# Swapping side chains on a minibinder for an AraC effector-binding domain

The target was a bacterial AraC effector-binding domain-containing protein, possibly just one domain of it: MEFKVEKLPRYRFAYVRQVGPYGPGNIQAMERMKRWGAERNLLNHSAILLGIPWDNPETTPPQNCRYDACLVISQDETLDDDTVHIGEISGGDYLVCTIKHTAQAMQQAWAELMPTLQAKGYQIDDRPILERYTGEMLLKEFCEICVPITSLN

The starting design was a helical minibinder of 72 residues: MEEEKIKELFAEVGELIKEKFKEAEKNGPPFALFELAFRFFETLEHYKNNPNTDKEKLIKILEISIETLKAM

Predicted starting complex, target first:
Amino acid sequence: MEFKVEKLPRYRFAYVRQVGPYGPGNIQAMERMKRWGAERNLLNHSAILLGIPWDNPETTPPQNCRYDACLVISQDETLDDDTVHIGEISGGDYLVCTIKHTAQAMQQAWAELMPTLQAKGYQIDDRPILERYTGEMLLKEFCEICVPITSLN
Amino acid sequence: MEEEKIKELFAEVGELIKEKFKEAEKNGPPFALFELAFRFFETLEHYKNNPNTDKEKLIKILEISIETLKAM
């Protein structure tokens, strides 16, 4: 399994927020965001979707967890719909791996993550771990796990 | 006493993680399962290296983790 250091750009996005236990509700939020984007012809081959679990699942009661399902938009895009919001993240350095969206691939990524951080001399930064999809990945059931890291230099 | 409870809670969280990944083989896991598994591993490693850590806080973290996994 290959982890690659990537400097992610600032993302401006439209989003819907699910508040409550992480899991099935996150999937529903992402389906809502995909429908919103499709209706506006924003789900093309260059589209970027993000899943952002804002709250640490070890320290946050499940009913209070916030998950944002995001569709990256241009600076010029304006909202005409009260059911979505505009947000952004700053980007920065991430350790990124592309995996098939399966239990086996995620278990392998989890098992390899800590040894990889140690071997490369990285530490996890205090930012959310991101789930990222591009247009082609949606069709092929792949996703990117983006783990925030402390700057290398 | 607290040490015995902590060991039981670590074991319970570990077993729940394994169970949730097995359940997800059919439909794919929620992304939050990956995050919780990773953070749990960090918590375990920290406790191994710092056995004098605040045990009440650790018990709370482990209890919330169980709650999170059961809700997933």
């Amino acid at each position: 399994m290959e982890f690659k250091v990537e400097k992610l750009p600032r993302y401006r996005f439209a989003y819907v927020r699910q508040v409550g236990p992480y899991g099935p509700g996150n999937i529903q939020a992402m389906e809502r965001m995909k429908r919103w984007g499709a209706e506006r012809n924003l789900l093309n081959h260059s589209a970027i979707l993000l899943g952002i679990p804002w709250d640490n699942p070890e320290t946050t009661p499940p009913q209070n967890c916030r998950y944002d399902a995001c569709l990256v938009i241009s600076q010029d895009e304006t909202l005409d719909d009260d059911t979505v919001h505009i947000g952004e993240i700053s980007g920065g350095d991430y350790l990124v791996c592309t995996i098939k969206h399966t239990a086996q691939a995620m278990q392998q990524a989890w098992a390899e993550l800590m040894p990889t951080l140690q071997a490369k001399g990285y530490q996890i930064d205090d930012r959310p771990i991101l789930e990222r999809y591009t247009g082609e990945m949606l069709l092929k059931e792949f996703c990117e796990i983006c783990v925030p890291i402390t700057s290398l230099n | 006493m607290e040490e015995e409870k902590i060991k039981e809670l670590f074991a319970e969280v570990g077993e729940l993680i394994k169970e949730k990944f097995k359940e997800a083989e059919k439909n794919g896991p929620p992304f939050a399962l990956f995050e919780l598994a990773f953070r749990f591993f960090e918590t375990l490693e920290h406790y191994k290296n710092n056995p004098n850590t605040d045990k009440e806080k650790l018990i709370k973290i482990l209890e919330i983790s169980i709650e999170t996994l059961k809700a997933m």

The binder's second helix lay across the middle of the site. On one side were the target's helical residues M106, W110, L113 and M114, and underneath were its P53, I129 and I145. On the other side, a target loop including P57, E58 and P62 met the binder's second and third helices.

Every structure and outcome here was computed, with no input from binding measurements. Each trial made one or two swaps in the template, meaning the leading design at that point.

## Trial 1: F21S

The binder's F21, on the first helix, rested against target A103, M106, Q107 and W110. With F21S adopted, the binder was predicted to hold the target more loosely. Serine only grazed A103 and W110, probably leaving bare a surface that the ring had covered.

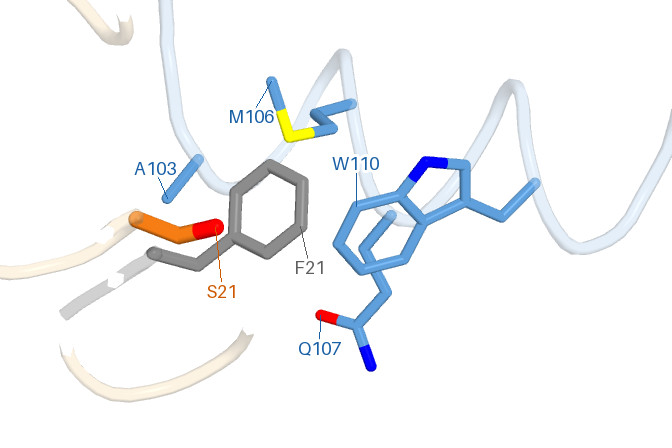
F21S beside target A103, M106, Q107 and W110, with the old side chain gray, the new one orange and the target's residues blue. Dashes in these pictures mark polar contacts in a single prediction; the text goes by what most predictions agree on, which may be fewer bonds.

## Trial 2: F40I

On the binder's second helix, F40 just brushed target E58. The computed affinity of F40I came out behind the template's. Isoleucine made fuller contact with E58, so the contacts do not explain the loss. The ring may have helped support the binder's own fold.

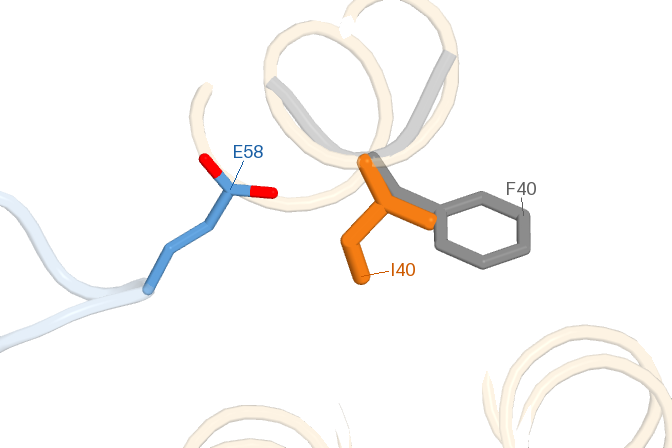
F40I next to target E58.

## Trial 3: E35L and E42M

These swaps replaced two glutamates on the binder's second helix: E35 lay against target P57 and I129, and E42 against M114. Per the model, binding moved upward, and the pair entered the template.

L35 kept the old contacts and added target P53, while M42 added I124. Burying a charge among nonpolar groups is costly, so greasy replacements plausibly suited both spots, though their separate contributions are unknown.

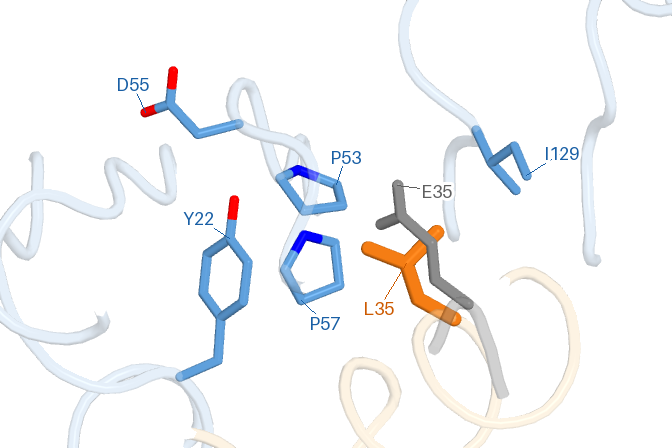
E35L among target Y22, P53, D55, P57 and I129.

## Trial 4: A24Q

The binder's A24 sat on the first helix, in faint contact with target A103. A24Q was predicted to leave the binder less able to bind. Glutamine found no lasting partner on the target, and may have been awkward to fit where a methyl group had been.

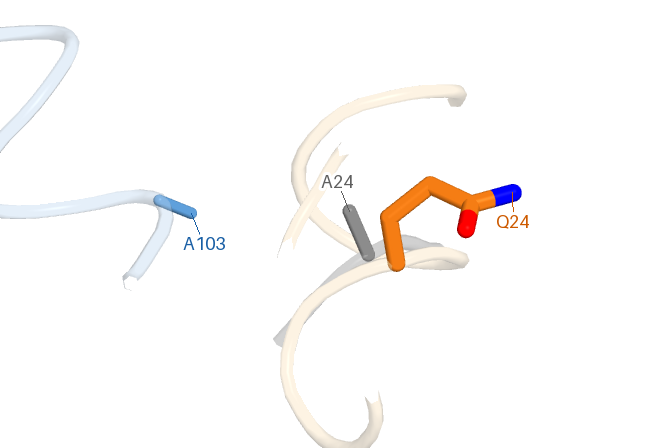
A24Q near target A103.

## Trial 5: P30L

P30 began the binder's second helix and touched target G23. Given P30L, the binder was expected to bind better, and the swap was carried forward.

Leucine reached target H101, T102, A103 and M106. The binder's neighboring P29 gave up T102, A103 and a backbone hydrogen bond to H101, meeting G23 and I27 instead. The new nonpolar packing apparently outweighed the lost bond.

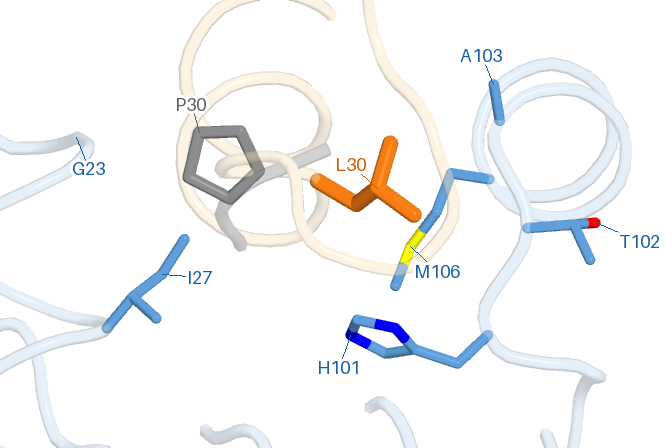
P30L with target G23, I27, H101, T102, A103 and M106.

## Trial 6: S65T and M72L

S65, on the binder's third helix, skimmed target E58, and the terminal M72 skimmed Y22, G23 and P24. With both swaps in place, predicted binding was looser.

The new side chains made the same faint contacts, but the binder's I64, E67 and A71 lost hold of target E58, P62 and P21, respectively. The third helix may have sat less snugly, though this trial could not say which swap was responsible.

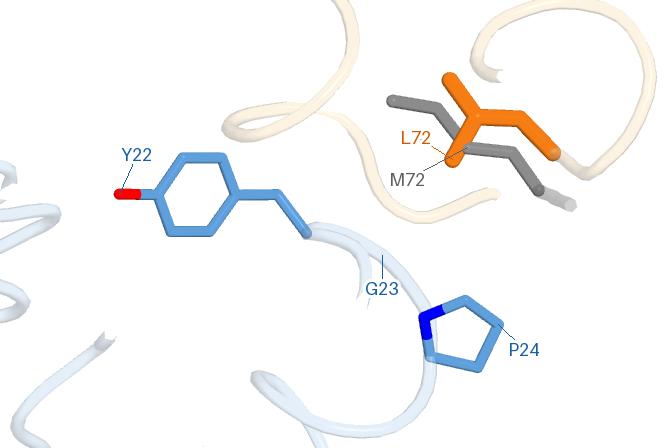
M72L beside target Y22, G23 and P24.

## Trial 7: L36I

The binder's L36, on the second helix, leaned on target P57. In modelled affinity, L36I came out about even with the template, which stayed as it was. Isoleucine met the same proline, suggesting that the exact branching mattered little.

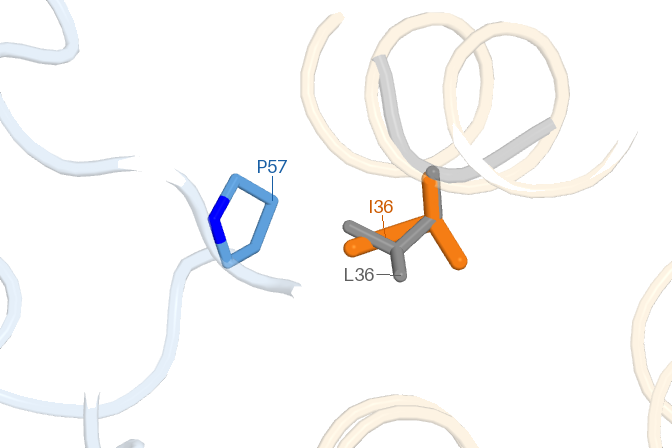
L36I against target P57.

## Trial 8: R39E and F41Y

On the binder's second helix, R39 lay against target E58, and F41 against W110 and M114. Per the model, binding after these swaps moved sharply downward.

The variant could not be placed reliably on the target, so its contacts are unknown. A glutamate facing the acidic E58 could be repelled, and tyrosine's hydroxyl could be hard to accommodate. Neither swap was tested alone.

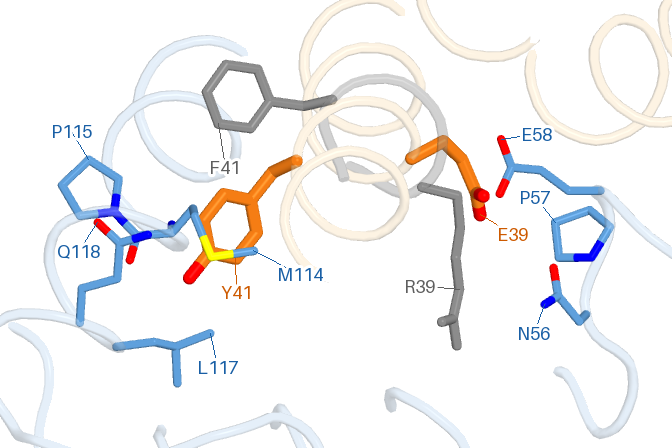
F41Y and R39E laid onto the template's pose, near target N56, P57, E58, M114 and L117.

## Trial 9: F41S and T68N

The binder's F41 still covered target W110 and M114, while T68, on the third helix, lightly touched Y22, P57 and P62. Together, F41S and T68N were predicted to leave the binder better able to bind, and both joined the template.

S41 hydrogen-bonded to target W110, as did the backbone of the binder's A37. N68 bonded to the target backbone at P57 and T60 and nestled against P57 and P62. Small polar groups can suit a tryptophan's NH and an exposed loop backbone, so either swap might have supplied the gain.

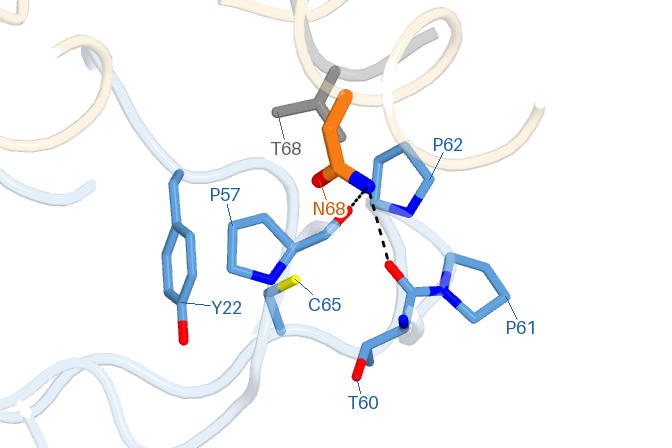
T68N with target Y22, P57, T60, P61, P62 and C65.

## Trial 10: L36I

L36I was tried again on the updated template, where the binder's L36 still met target P57. The variant was expected to bind no differently and was not kept. Isoleucine again held the proline contact, and the binder's M72 slipped off target Y22 at no evident cost.

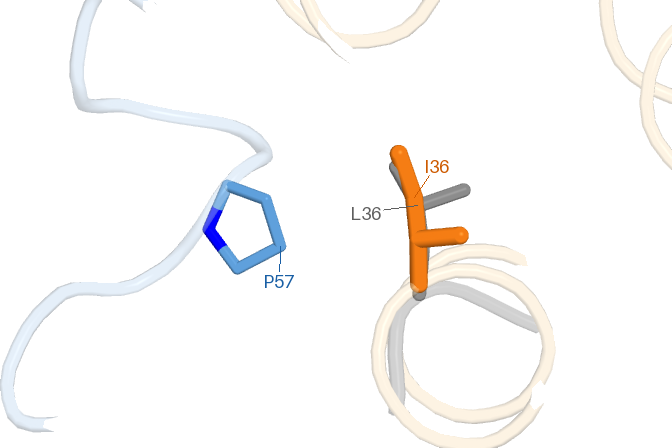
L36I and target P57 in the updated template.

## Trial 11: F21A

The binder's F21 still spanned target A103, M106, Q107 and W110. With F21A, predicted binding was about as tight as before, and the template was unchanged.

Alanine only brushed A103 and Q107. The binder's A37 and S41 lost their hydrogen bonds to target W110, while its L33 gained contact there. Why was shrinking the ring tolerated now, when F21S had not been? Perhaps L30 had taken over covering A103 and M106, although alanine also favors a helix more than serine does.

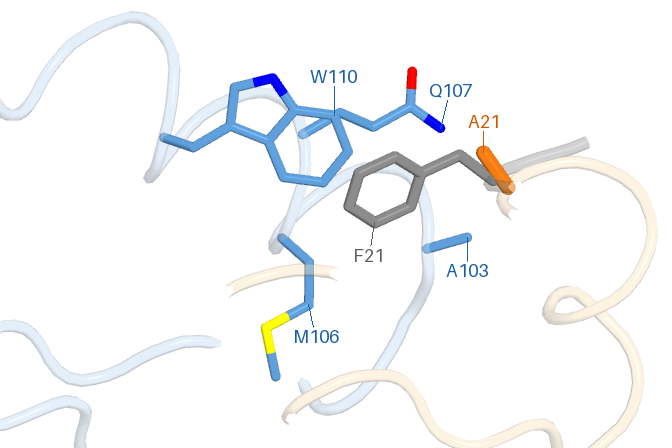
F21A beside target A103, M106, Q107 and W110.

## Trial 12: S65T

The binder's S65 was in marginal contact with target P57 and E58. The computed affinity of S65T alone came out even, so serine stayed. Threonine remained just as peripheral. This hints that M72L caused the loss in trial 6, though the template had changed since.

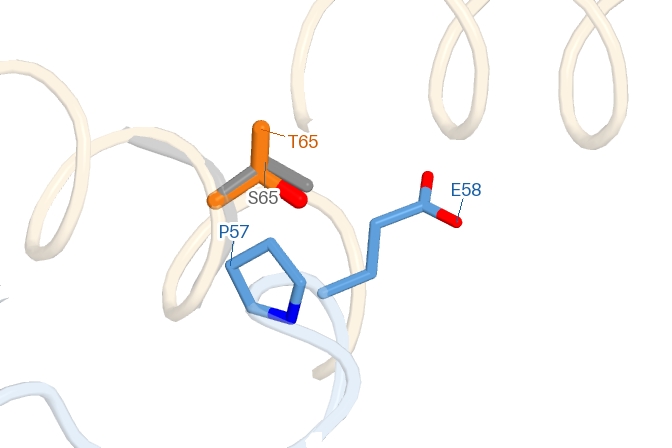
S65T near target P57 and E58.

## Trial 13: I17V and L35F

I17, on the binder's first helix, touched target W110, and L35 sat among Y22, P53, P57 and I129. Per the model, binding moved neither up nor down, and neither swap was retained. Both replacements kept their partners, so these spots seemed to allow some variation in nonpolar size.

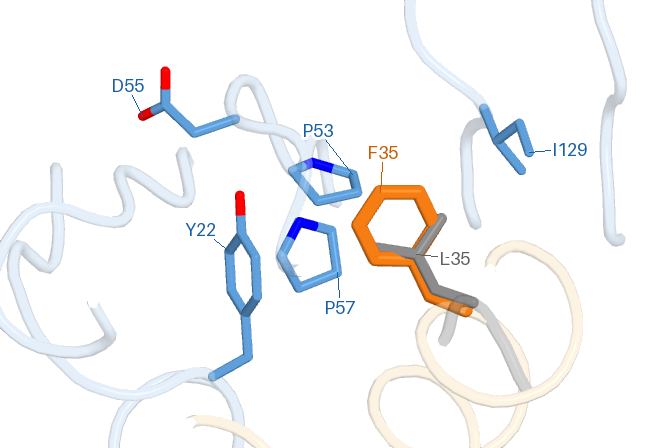
L35F among target Y22, P53, D55, P57 and I129.

## Trial 14: F21Q and E45L

The binder's F21 covered target A103, M106, Q107 and W110, while E45, on the second helix, grazed Q118. The double variant was predicted to be just as able to bind, and the template stood.

Q21 hydrogen-bonded to target Q107 and still met W110, and L45 reached M114. As with F21A, the binder's A37 and S41 lost their bonds to W110. Gains and losses may have cancelled.

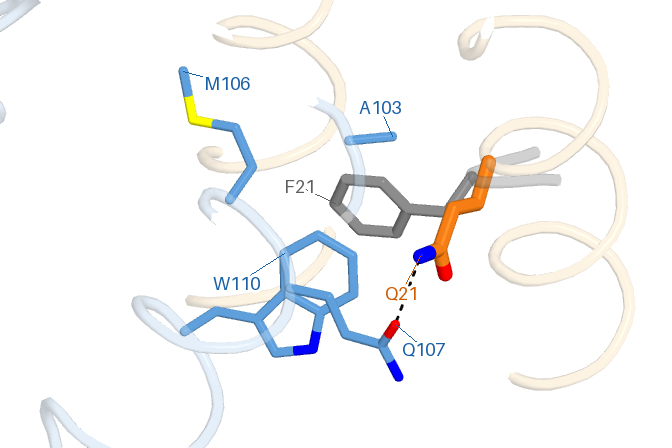
F21Q with target A103, M106, Q107 and W110.

## Trial 15: A37I and M42F

The binder's A37 sat against target W110 and accepted a backbone hydrogen bond from it, while M42 touched M114 and I124. Given A37I and M42F, the binder was expected to bind worse.

Both larger side chains kept their neighbors, but the bond at position 37 disappeared, and the binder's I17 and F38 lost target W110 and M114, respectively. That bond had been lost before without penalty, so crowding by one or both swaps seems the likelier cause.

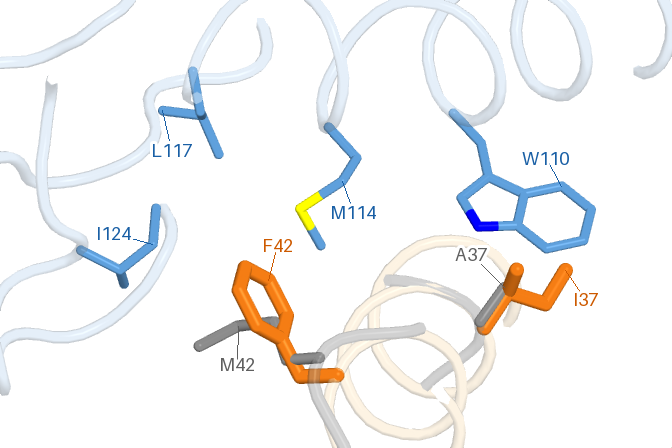
M42F and A37I beside target W110, M114, L117 and I124.

## Trial 16: L35F

This time the binder's L35, lying among target Y22, P53, P57 and I129, was swapped alone. With L35F, the binder was predicted to bind as before, so leucine stayed. The ring met the same residues, suggesting that leucine already covered this patch adequately.

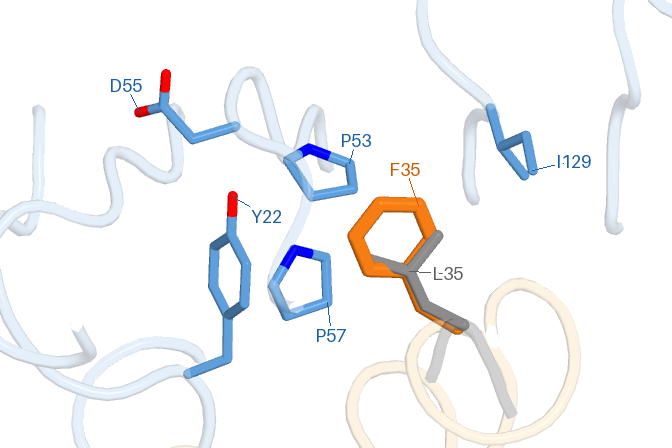
L35F alone, with target Y22, P53, D55, P57 and I129.

## Trial 17: F34L

F34, on the binder's second helix, reached target M106, A109, W110, L113 and I145. The modelled affinity of F34L came out level with the template's, and the swap was not adopted.

Leucine lost A109 and L113. However, the binder's F38 picked up target A109 and W110 while leaving M114 and I124, and its F31 met I145. The neighboring rings apparently helped fill the space.

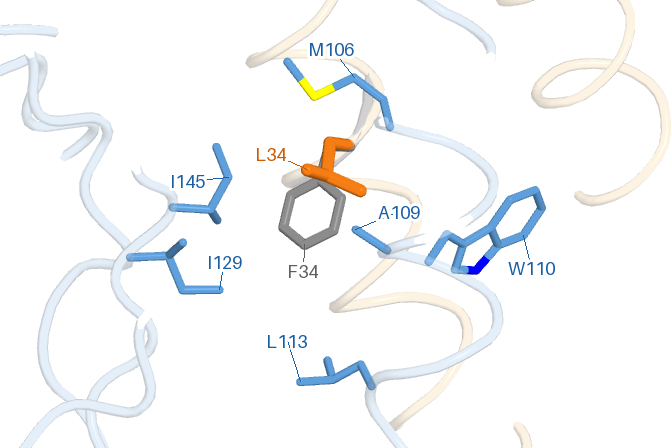
F34L among target M106, A109, W110, L113, I129 and I145.

## Trial 18: F38M and A71L

The binder's F38 contacted target L113, M114, L117, I124 and I129, and A71, on the third helix, touched P21 and P62. Per the model, binding held roughly steady, and the template was kept.

M38 retained L113 and M114 and added W110, but let go of the rest. L71 met the same prolines as alanine. Either both swaps were tolerated or their effects offset each other.

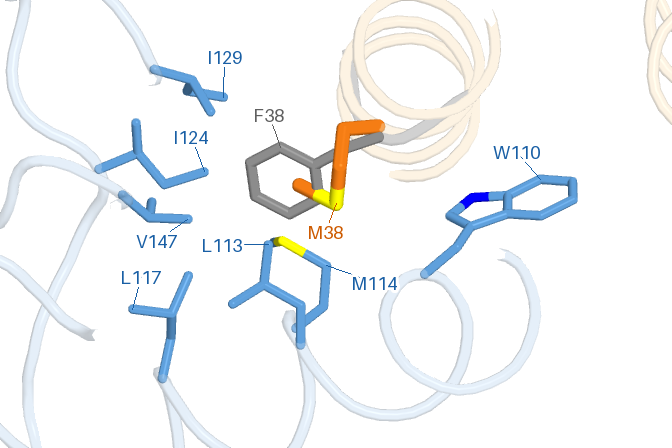
F38M with target W110, L113, M114, L117, I124 and I129.

## The resulting design

The best design overall was the template from trial 9, carrying P30L, E35L, F41S, E42M and T68N: MEEEKIKELFAEVGELIKEKFKEAEKNGPLFALFLLAFRFSMTLEHYKNNPNTDKEKLIKILEISIENLKAM

It was predicted to bind far better than the starting design, with a confidently modelled interface.

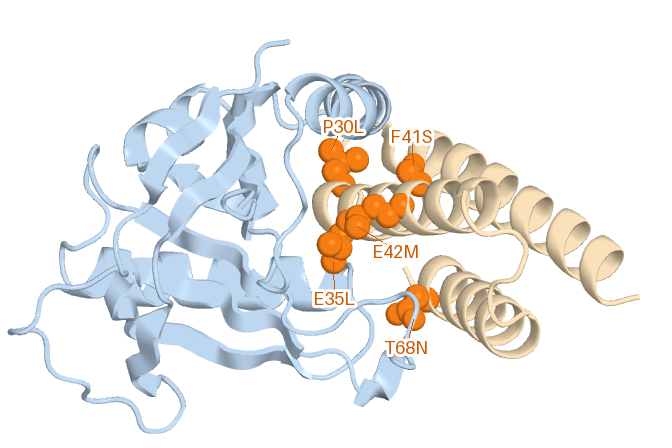
The final complex, with the target pale blue, the binder pale orange and the side chains that differ from the start as orange spheres.

## What this target wants

The predictions favor a broad nonpolar face on the binder's second helix. That means leucine at 30 over target A103 and M106, and leucine or phenylalanine at 35 by P53, P57 and I129. F31, F34 and F38 fill the middle, and M42 extends toward target I124. Exact shape looked negotiable at binder positions 34, 35 and 36, and the ring at 21 became dispensable in the later template.

Around that face, the favored design has small A37 and S41 beside target W110, N68 bonding to the loop backbone at P57 and T60, and R39 and T43 by the acidic E58. S41 and N68 were only tested as a pair, as were the changes from glutamate at 35 and 42.

The predictions argue against charge at binder positions 35 and 42, added bulk at 37 and 42 together, glutamine at 24, isoleucine at 40 and, tentatively, leucine at 72. Above all, they disfavor combining R39E with F41Y.